Holo-[acyl-carrier-protein] synthase is the enzyme that activates acyl carrier protein by attaching a phosphopantetheine arm. The site considered here is formed mostly by helices and a neighboring loop, and the binder is a 65-residue minibinder.

Target sequence: MIPSNMYGIGVDIVKKDRISFLMERYGNRFLEKVFSPDEIDYCMNKKERAECFAGKFAAKEAFIKAKGGVEGLILRKVEILNDVRGRPYFRIYGKEYPPNKIGLSISHEKDYAIAVCVILEGGIR

Starting binder: MLRRLYDEDGNEVVVLLSGYIALVMIDDDVLPAYVKDGRFVYADDDIDEEDVEFIKEVLEKLREQ

Predicted structure:
């Protein structure tokens, strides 16, 4: 079924060296407050760790922008996971949202990660 | 954006402001919060009341600068 309406759209851009700085200065104290264990495990196995985390951080921001702000949100519970082909998708408070509910795209260029989140009408309850 | 300030005891407080997200770092703690227009809105649900008050004070201090 093709979605009929967009509920919201958010975009965010994150400078990777700010993520690198936080990783170097605060290590797991930073990572564990912002990212879930599954997100950390995924990014720690990547060659460019800070780039991976920057993309997921941008995706969390993009989701918040698309939603218009979310009270009581626990940042590490808004997870960006990757399927077997590496495509990112959301798992929010344990519930997975396929692309036809919440669209997500992440790109990287030099010093930056950018994420776009599209929440479709009826995509979140 | 990363901002730095110091508390009354001289401890460095580092703040990352990124859209709706604020991360307030002091000593070895990282305290996530939500902001709008630089003003505190909500903290992560697992942040205790003392840390919430600290976050509010830090964010207001940044606005005064």
């Amino acid at each position: 079924m093709i979605p009929s309406n967009m509920y919201g759209i958010g975009v965010d851009i994150v400078k990777k060296d700010r993520i690198s700085f936080l990783m170097e200065r605060y290590g797991n104290r930073f990572l564990e407050k912002v990212f879930s264990p599954d997100e950390i495990d995924y990014c720690m196995n990547k060659k460019e760790r800070a780039e991976c985390f920057a993309g997921k951080f941008a995706a969390k921001e993009a989701f918040i922008k698309a939603k218009g702000g979310v009270e009581g949100l626990i940042l590490r519970k808004v997870e960006i996971l990757n399927d077997v082909r590496g495509r990112p998708y959301f798992r929010i408070y344990g519930k997975e949202y396929p692309p036809n509910k919440i669209g997500l795209s992440i790109s990287h260029e030099k010093d930056y990660a950018i994420a776009v989140c599209v929440i479709l009408e009826g995509g979140i309850r | 954006m990363l901002r730095r300030l110091y508390d009354e005891d001289g401890n460095e407080v580092v703040v990352l402001l990124s859209g709706y997200i604020a991360l307030v770092m002091i000593d070895d703690d990282v305290l996530p919060a939500y902001v709008k227009d630089g003003r505190f809105v909500y903290a992560d649900d697992d942040i205790d009341e003392e840390d919430v008050e600290f976050i509010k004070e830090v964010l207001e201090k940044l606005r005064e600068q």

The target's helices present nonpolar side chains, including L22, F30, F57, I64 and L75, among charged ones such as R25, R29, E61, K65 and R76. The loop runs from V70 to I74, and the binder meets this surface with its strands and loops. All structures and effects on binding here are computed estimates, untested by experiment.

## Design 1: G19→D and Y34→F

Together, G19→D and Y34→F are predicted to enhance affinity over the starting binder. In a binder loop, G19 only grazes target E61, whereas D19 makes a backbone hydrogen bond to it and a salt bridge with target K65. It also brings negative charge close to the acidic target residues D12 and E61.

On the binder's fourth strand, F34 gives up tyrosine's hydrogen bond to the backbone of target L73, but keeps its packing against I64 and L73 and adds V70 and L75. Either swap could account for the gain, and both carry forward.

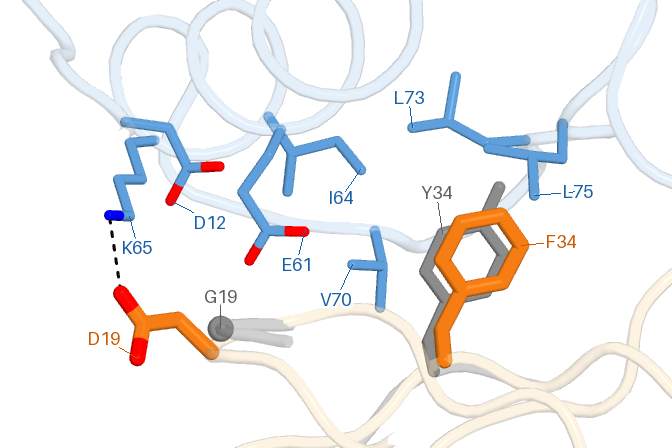
G19→D and Y34→F near target D12, E61, K65, I64 and L73, with old side chains in gray, new ones in orange and target residues in blue. These views use one predicted model apiece and draw its polar contacts as dashes; only those that persist from model to model count as bonds in the text.

## Design 2: V14→T, V30→S and F34→Q

With V14→T, V30→S and F34→Q, predicted binding deteriorates sharply relative to the best design so far. All three put polar groups on binder strands. T14 adds a hydrogen bond to target Y26, while S30 loses valine's packing against target R29 and F30. Q34 trades four nonpolar partners for hydrogen bonds to the target backbone at V70, G72 and L73. The new bonds probably cannot repay the lost packing, and the swaps are dropped.

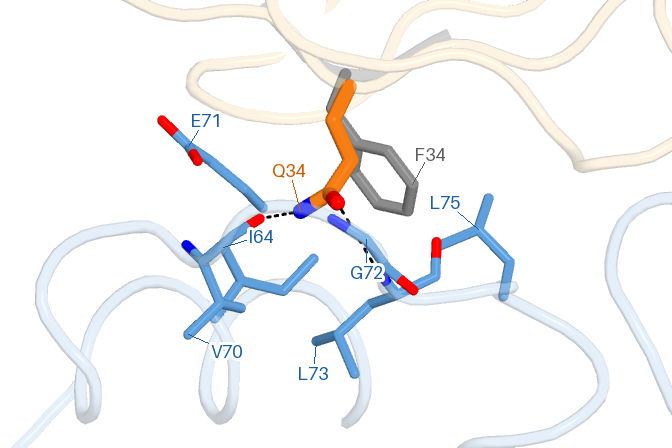
F34→Q among target I64, V70, G72, L73 and L75.

## Design 3: L16→I

In the L16→I variant, modeled recognition of the target is poorer. From the binder's second strand, leucine rests against target L22 and F57. Isoleucine keeps L22 but touches R18 in place of F57. The two side chains are the same size and branch at different points, so shape, and with it contact with the aromatic ring, is the likely issue. L16 stays.

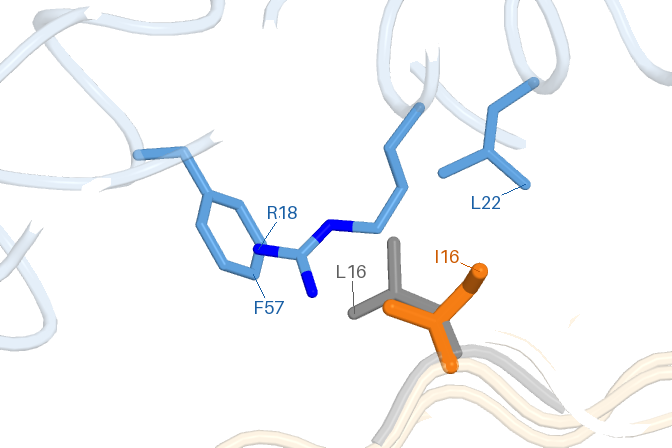
L16→I beside target R18, L22 and F57.

## Design 4: S18→G, D45→A and D46→E

In the modeled complex, the variant with S18→G, D45→A and D46→E binds more favorably than the best design so far. All three lie in binder loops. A45 gives up a salt bridge to target R76 but settles against G72 and forms a backbone-to-backbone hydrogen bond with L73. Binder E46 keeps its position's salt bridge to target R76 and adds contact with I74.

G18 loses serine's hydrogen bond to target E61, while the backbone of binder I21 gains one, and binder D19 no longer crowds E61 with like charge. A closer backbone fit may explain the improvement, though no swap can be singled out. All three are kept.

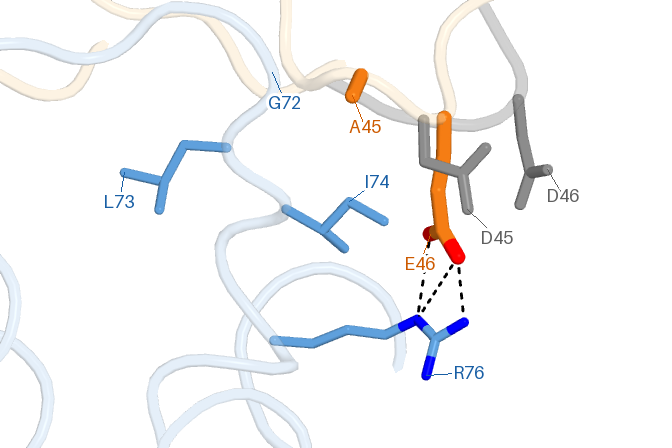
D45→A and D46→E alongside target G72, L73, I74 and R76.

## Design 5: Y42→E

Y42→E gives a predicted interface about equal to that of the best design so far. On the binder's fifth strand, either residue lies against target V70 and E71. Tyrosine's hydrogen bond to E71 is replaced by one to the backbone of target G72, apparently an even exchange. Y42 stays.

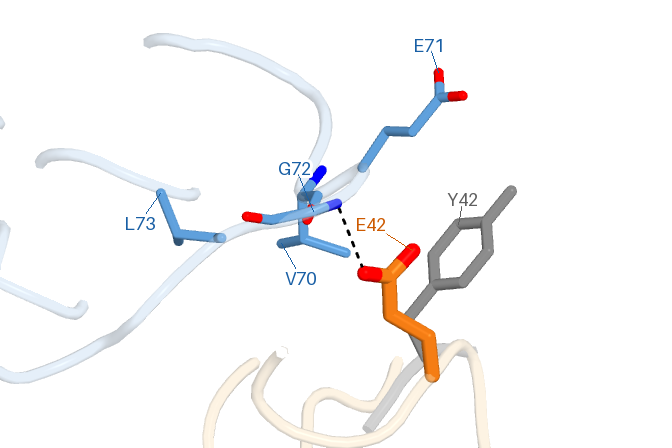
Y42→E at the target loop from V70 to L73.

## Design 6: D28→E

D28→E seems to leave predicted affinity intact. This binder loop residue leans on target R29 and forms a salt bridge with it either way. A flexible arginine can plausibly accommodate an acid of either length. The swap is not adopted.

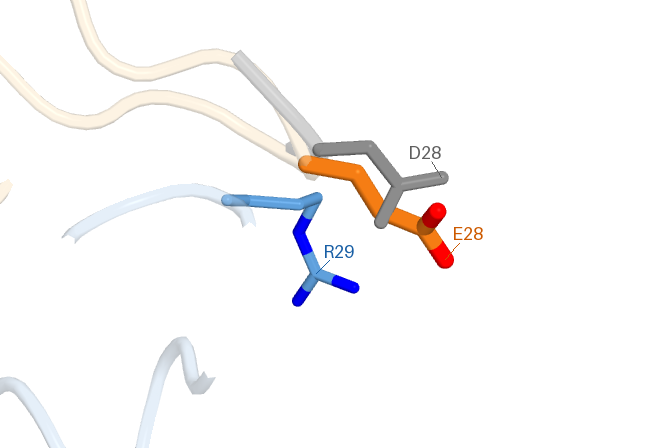
D28→E next to target R29.

## Design 7: Y20→R

With Y20→R, computed binding improves on the best design so far. Like tyrosine, arginine at this binder loop position lies against target I64 and K65, with a backbone hydrogen bond to E61. These unchanged contacts do not explain the gain, although positive charge near the target's acidic E61 might help. R20 carries forward.

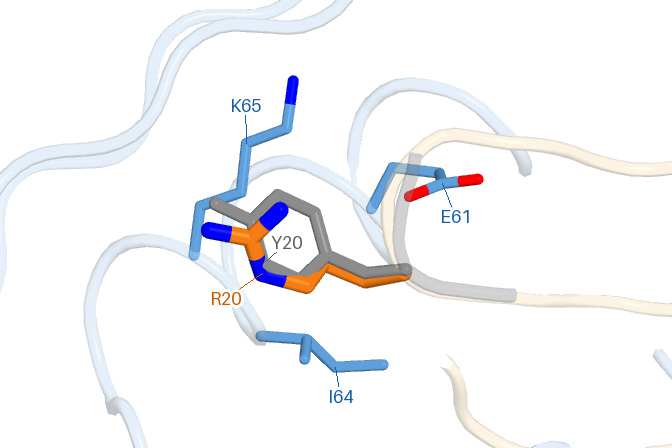
Y20→R with target E61, I64 and K65.

## Design 8: M25→L, D27→G and Y42→E

In the variant carrying M25→L, D27→G and Y42→E, predicted recognition is about the same. On the binder's third strand, L25 keeps contact with target Y26 and adds L22. Binder position 27 hardly reaches Y26 before or after, and E42 again switches its hydrogen bond to target G72. Elsewhere, binder V30 loses a backbone hydrogen bond to target K33, and binder V41 loses touch with target V70. Gains and losses may cancel, and none of the swaps is kept.

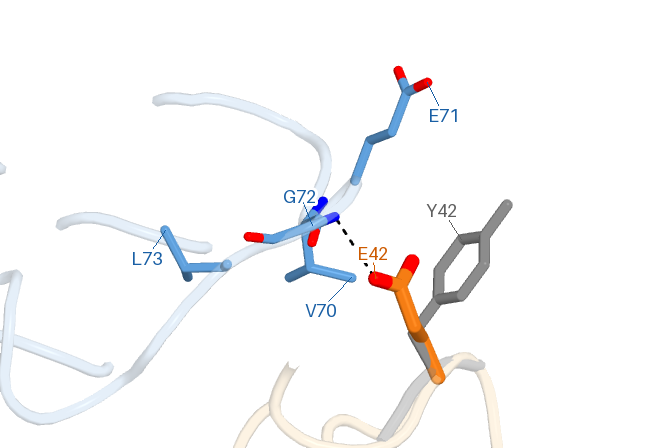
Y42→E beside target V70, E71 and G72.

## Design 9: D28→E

Modeled with R20 now in place, the D28→E variant binds about as favorably as the best design so far. The salt bridge and packing with target R29 survive, while a backbone hydrogen bond to it disappears at no evident cost. The binder retains D28.

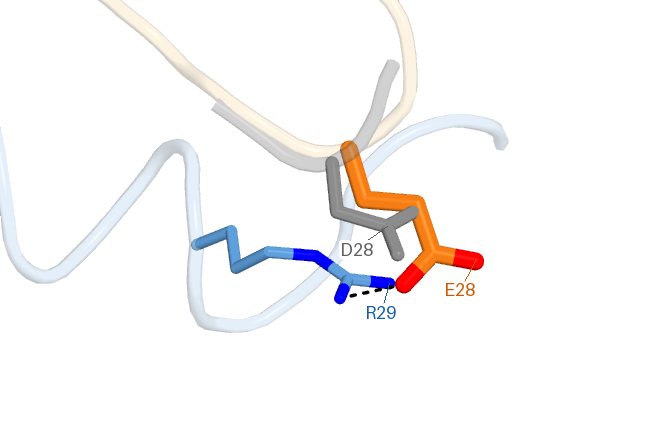
D28→E and the target's R29.

## Design 10: M25→E, D27→N and V41→I

The interface with M25→E, D27→N and V41→I is expected to be worse than that of the best design so far. E25 adds a hydrogen bond to target Y26, N27 makes no lasting contact, and I41 touches target V70 as valine does. Binder D29 gains salt bridges to target R29 and K33, but binder D28 and V30 stop packing against R29, and V30 loses its backbone bond to K33.

Those losses, or the cost of a charge replacing methionine, may outweigh the new polar contacts. The swaps are discarded.

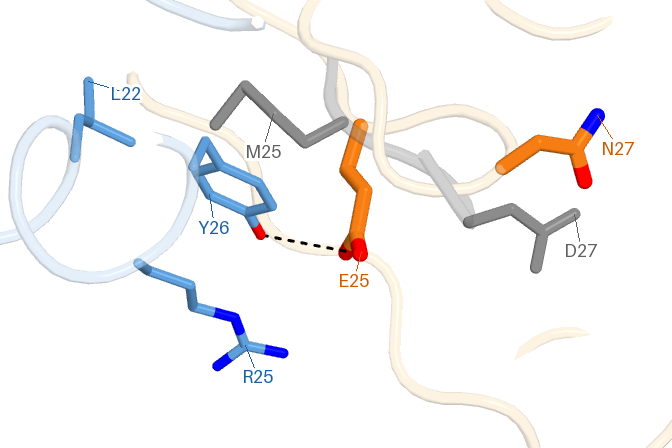
M25→E and D27→N near target L22, R25 and Y26.

## Design 11: Y42→E

Y42→E, now alone in the binder containing R20, appears to leave modeled affinity unchanged. Its hydrogen bond moves from target E71 to the G72 backbone, and neighboring binder V41 slips off target V70. That small contact looks dispensable here. Y42 remains.

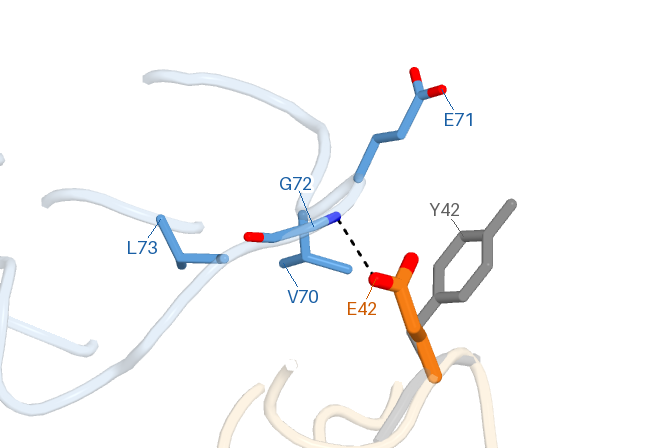
Y42→E facing target V70, E71, G72 and L73.

## Design 12: L16→Y, I21→K and Y42→V

With L16→Y, I21→K and Y42→V, predicted binding falls far below that of the best design so far. The binder cannot be placed reliably, so only the old contacts offer clues. Binder I21 normally nestles among target F57, K60, E61, I64 and L75, and binder L16 also touches F57. A charge in that pocket, with a bulkier ring next door, could be very disruptive, though V42 may contribute too. None carries forward.

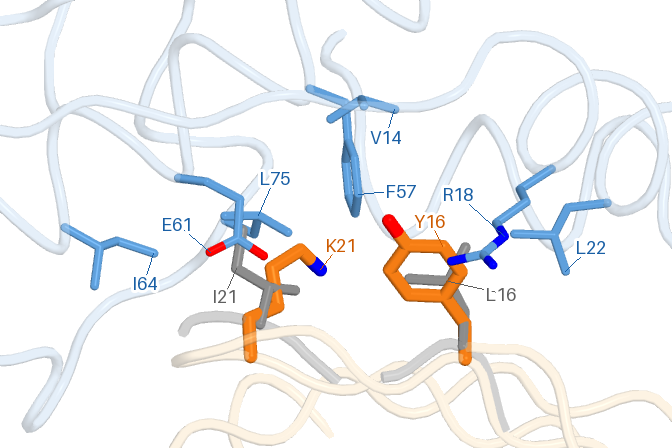
L16→Y and I21→K with target L22, F57, E61, I64 and L75.

## Design 13: E64→A

In the E64→A variant, computed recognition of the target is intact. This position in the binder's helix has no persistent target contact with either side chain, which fits the neutral result. The swap is not retained.

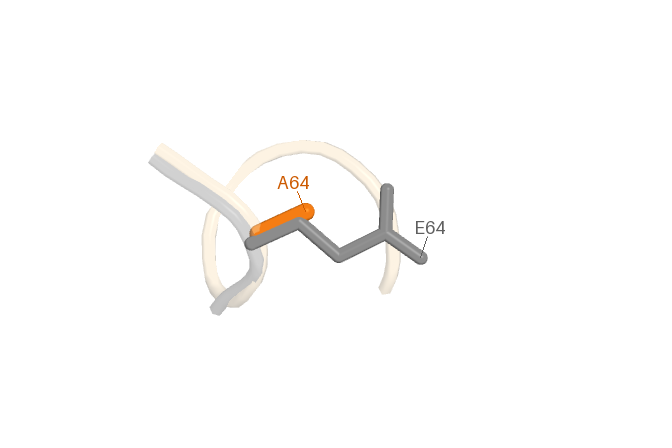
E64→A on the binder, with no target residue close enough to draw.

## Design 14: L2→Q, F34→L and D44→V

The variant with L2→Q, F34→L and D44→V is modeled to bind far less favorably than the best design so far, and its position on the target is uncertain. Three sets of contacts are at stake: binder L2 against target R18 and F21, binder F34 against target I64, V70, L73 and L75, and binder D44 against target I74 and the L75 backbone. Disturbing them together may remove too much support, but their shares cannot be separated. All three swaps are dropped.

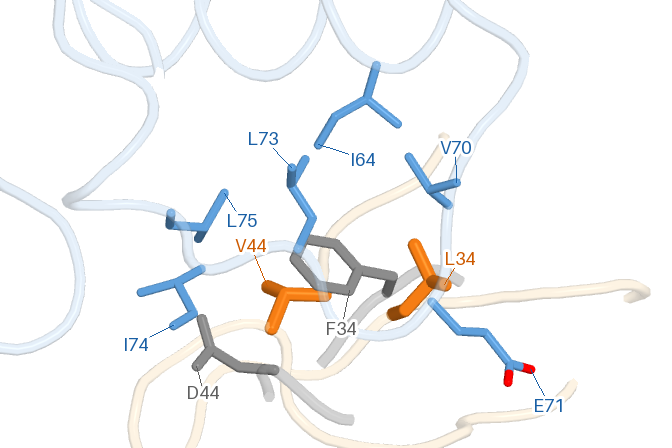
F34→L and D44→V near target I64, V70, L73, I74 and L75.

## Design 15: M25→L and Y42→E

M25→L with Y42→E gives a computed interface on a par with the best design so far. L25 again reaches target L22 as well as Y26, E42 bonds to the backbone of target G72, and binder V41 loses target V70. As in design 8, leucine seems an adequate nonpolar substitute for methionine. Neither swap is adopted.

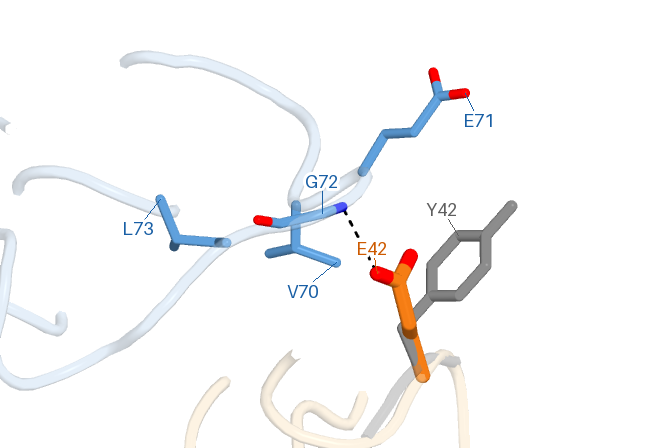
Y42→E along target residues V70 to L73.

## Design 16: D19→N and A45→V

D19→N and A45→V together are predicted to diminish affinity greatly. No dependable bound arrangement emerges, so the new contacts are unknown. Asparagine lacks the charge behind D19's salt bridge with target K65, and valine may be too bulky where A45 meets the backbone of target L73. Either or both could be responsible, and D19 and A45 stay.

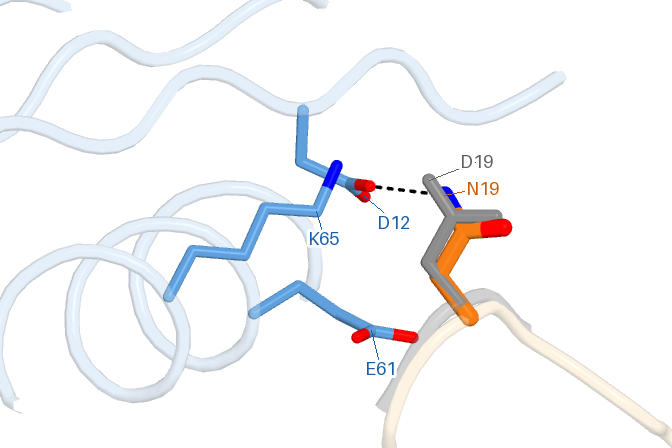
D19→N near target D12, E61 and K65.

## Design 17: E46→D

With E46→D, predicted binding holds level with the best design so far. Both acids touch target I74 and form a salt bridge with R76. Since this reverses one swap from design 4, it suggests that glutamate's extra length is not what sustains that gain. E46 stays.

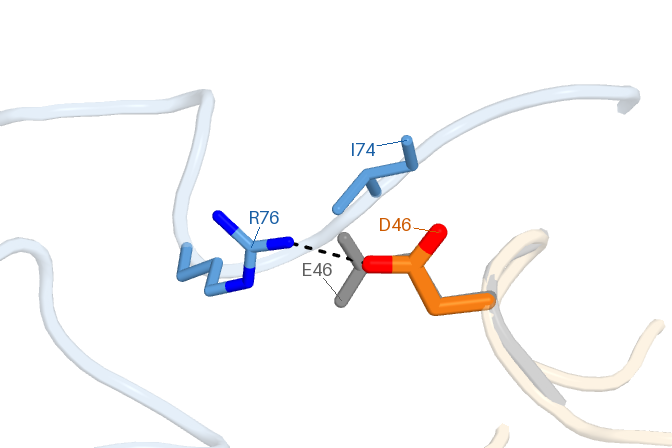
E46→D beside target I74 and R76.

## What this target wants

The best design overall is design 7, which carries S18→G, G19→D, Y20→R, Y34→F, D45→A and D46→E. It is predicted to bind far better than the starting binder, with a confidently modeled interface.

Final binder: MLRRLYDEDGNEVVVLLGDRIALVMIDDDVLPAFVKDGRFVYADAEIDEEDVEFIKEVLEKLREQ

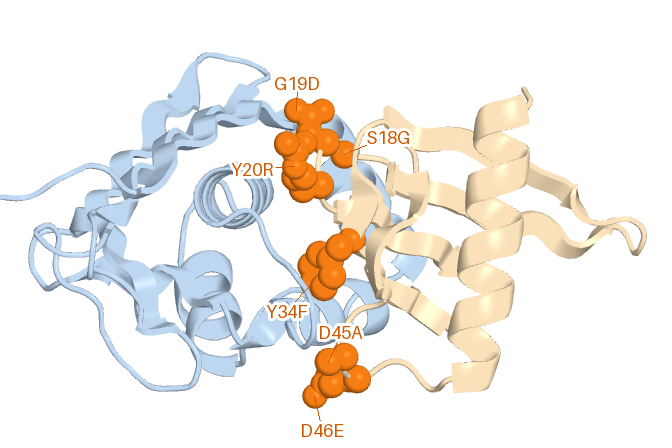
The whole final complex, with the target in pale blue, the binder in pale orange and side chains that differ from the start as orange spheres.

The predictions favor a nonpolar center on the binder's strands: leucine at 16 reaching target F57, isoleucine at 21 among target F57, I64 and L75, and phenylalanine at 34 against target I64 and the adjacent loop. Binder L23 and V30 extend this surface over target F30, and binder L2 covers target F21. Only the preference at 16 rests on an isolated swap.

In the binder's loops, they favor glycine at 18, aspartate at 19 paired with target K65, and arginine over tyrosine at 20. A small residue at 45 appears to suit the close approach to target L73, although the evidence at 18, 19 and 45 comes from combined swaps. Either acid serves at 28 and 46, opposite target R29 and R76. There is also latitude for methionine or leucine at binder position 25, and tyrosine or glutamate at 42.

The predictions disfavor designs that replace nonpolar interface residues with polar or charged ones, even when hydrogen bonds are gained. They also argue against neutralizing binder D19 while enlarging A45, and against assuming that side chains of equal size will fit equally well.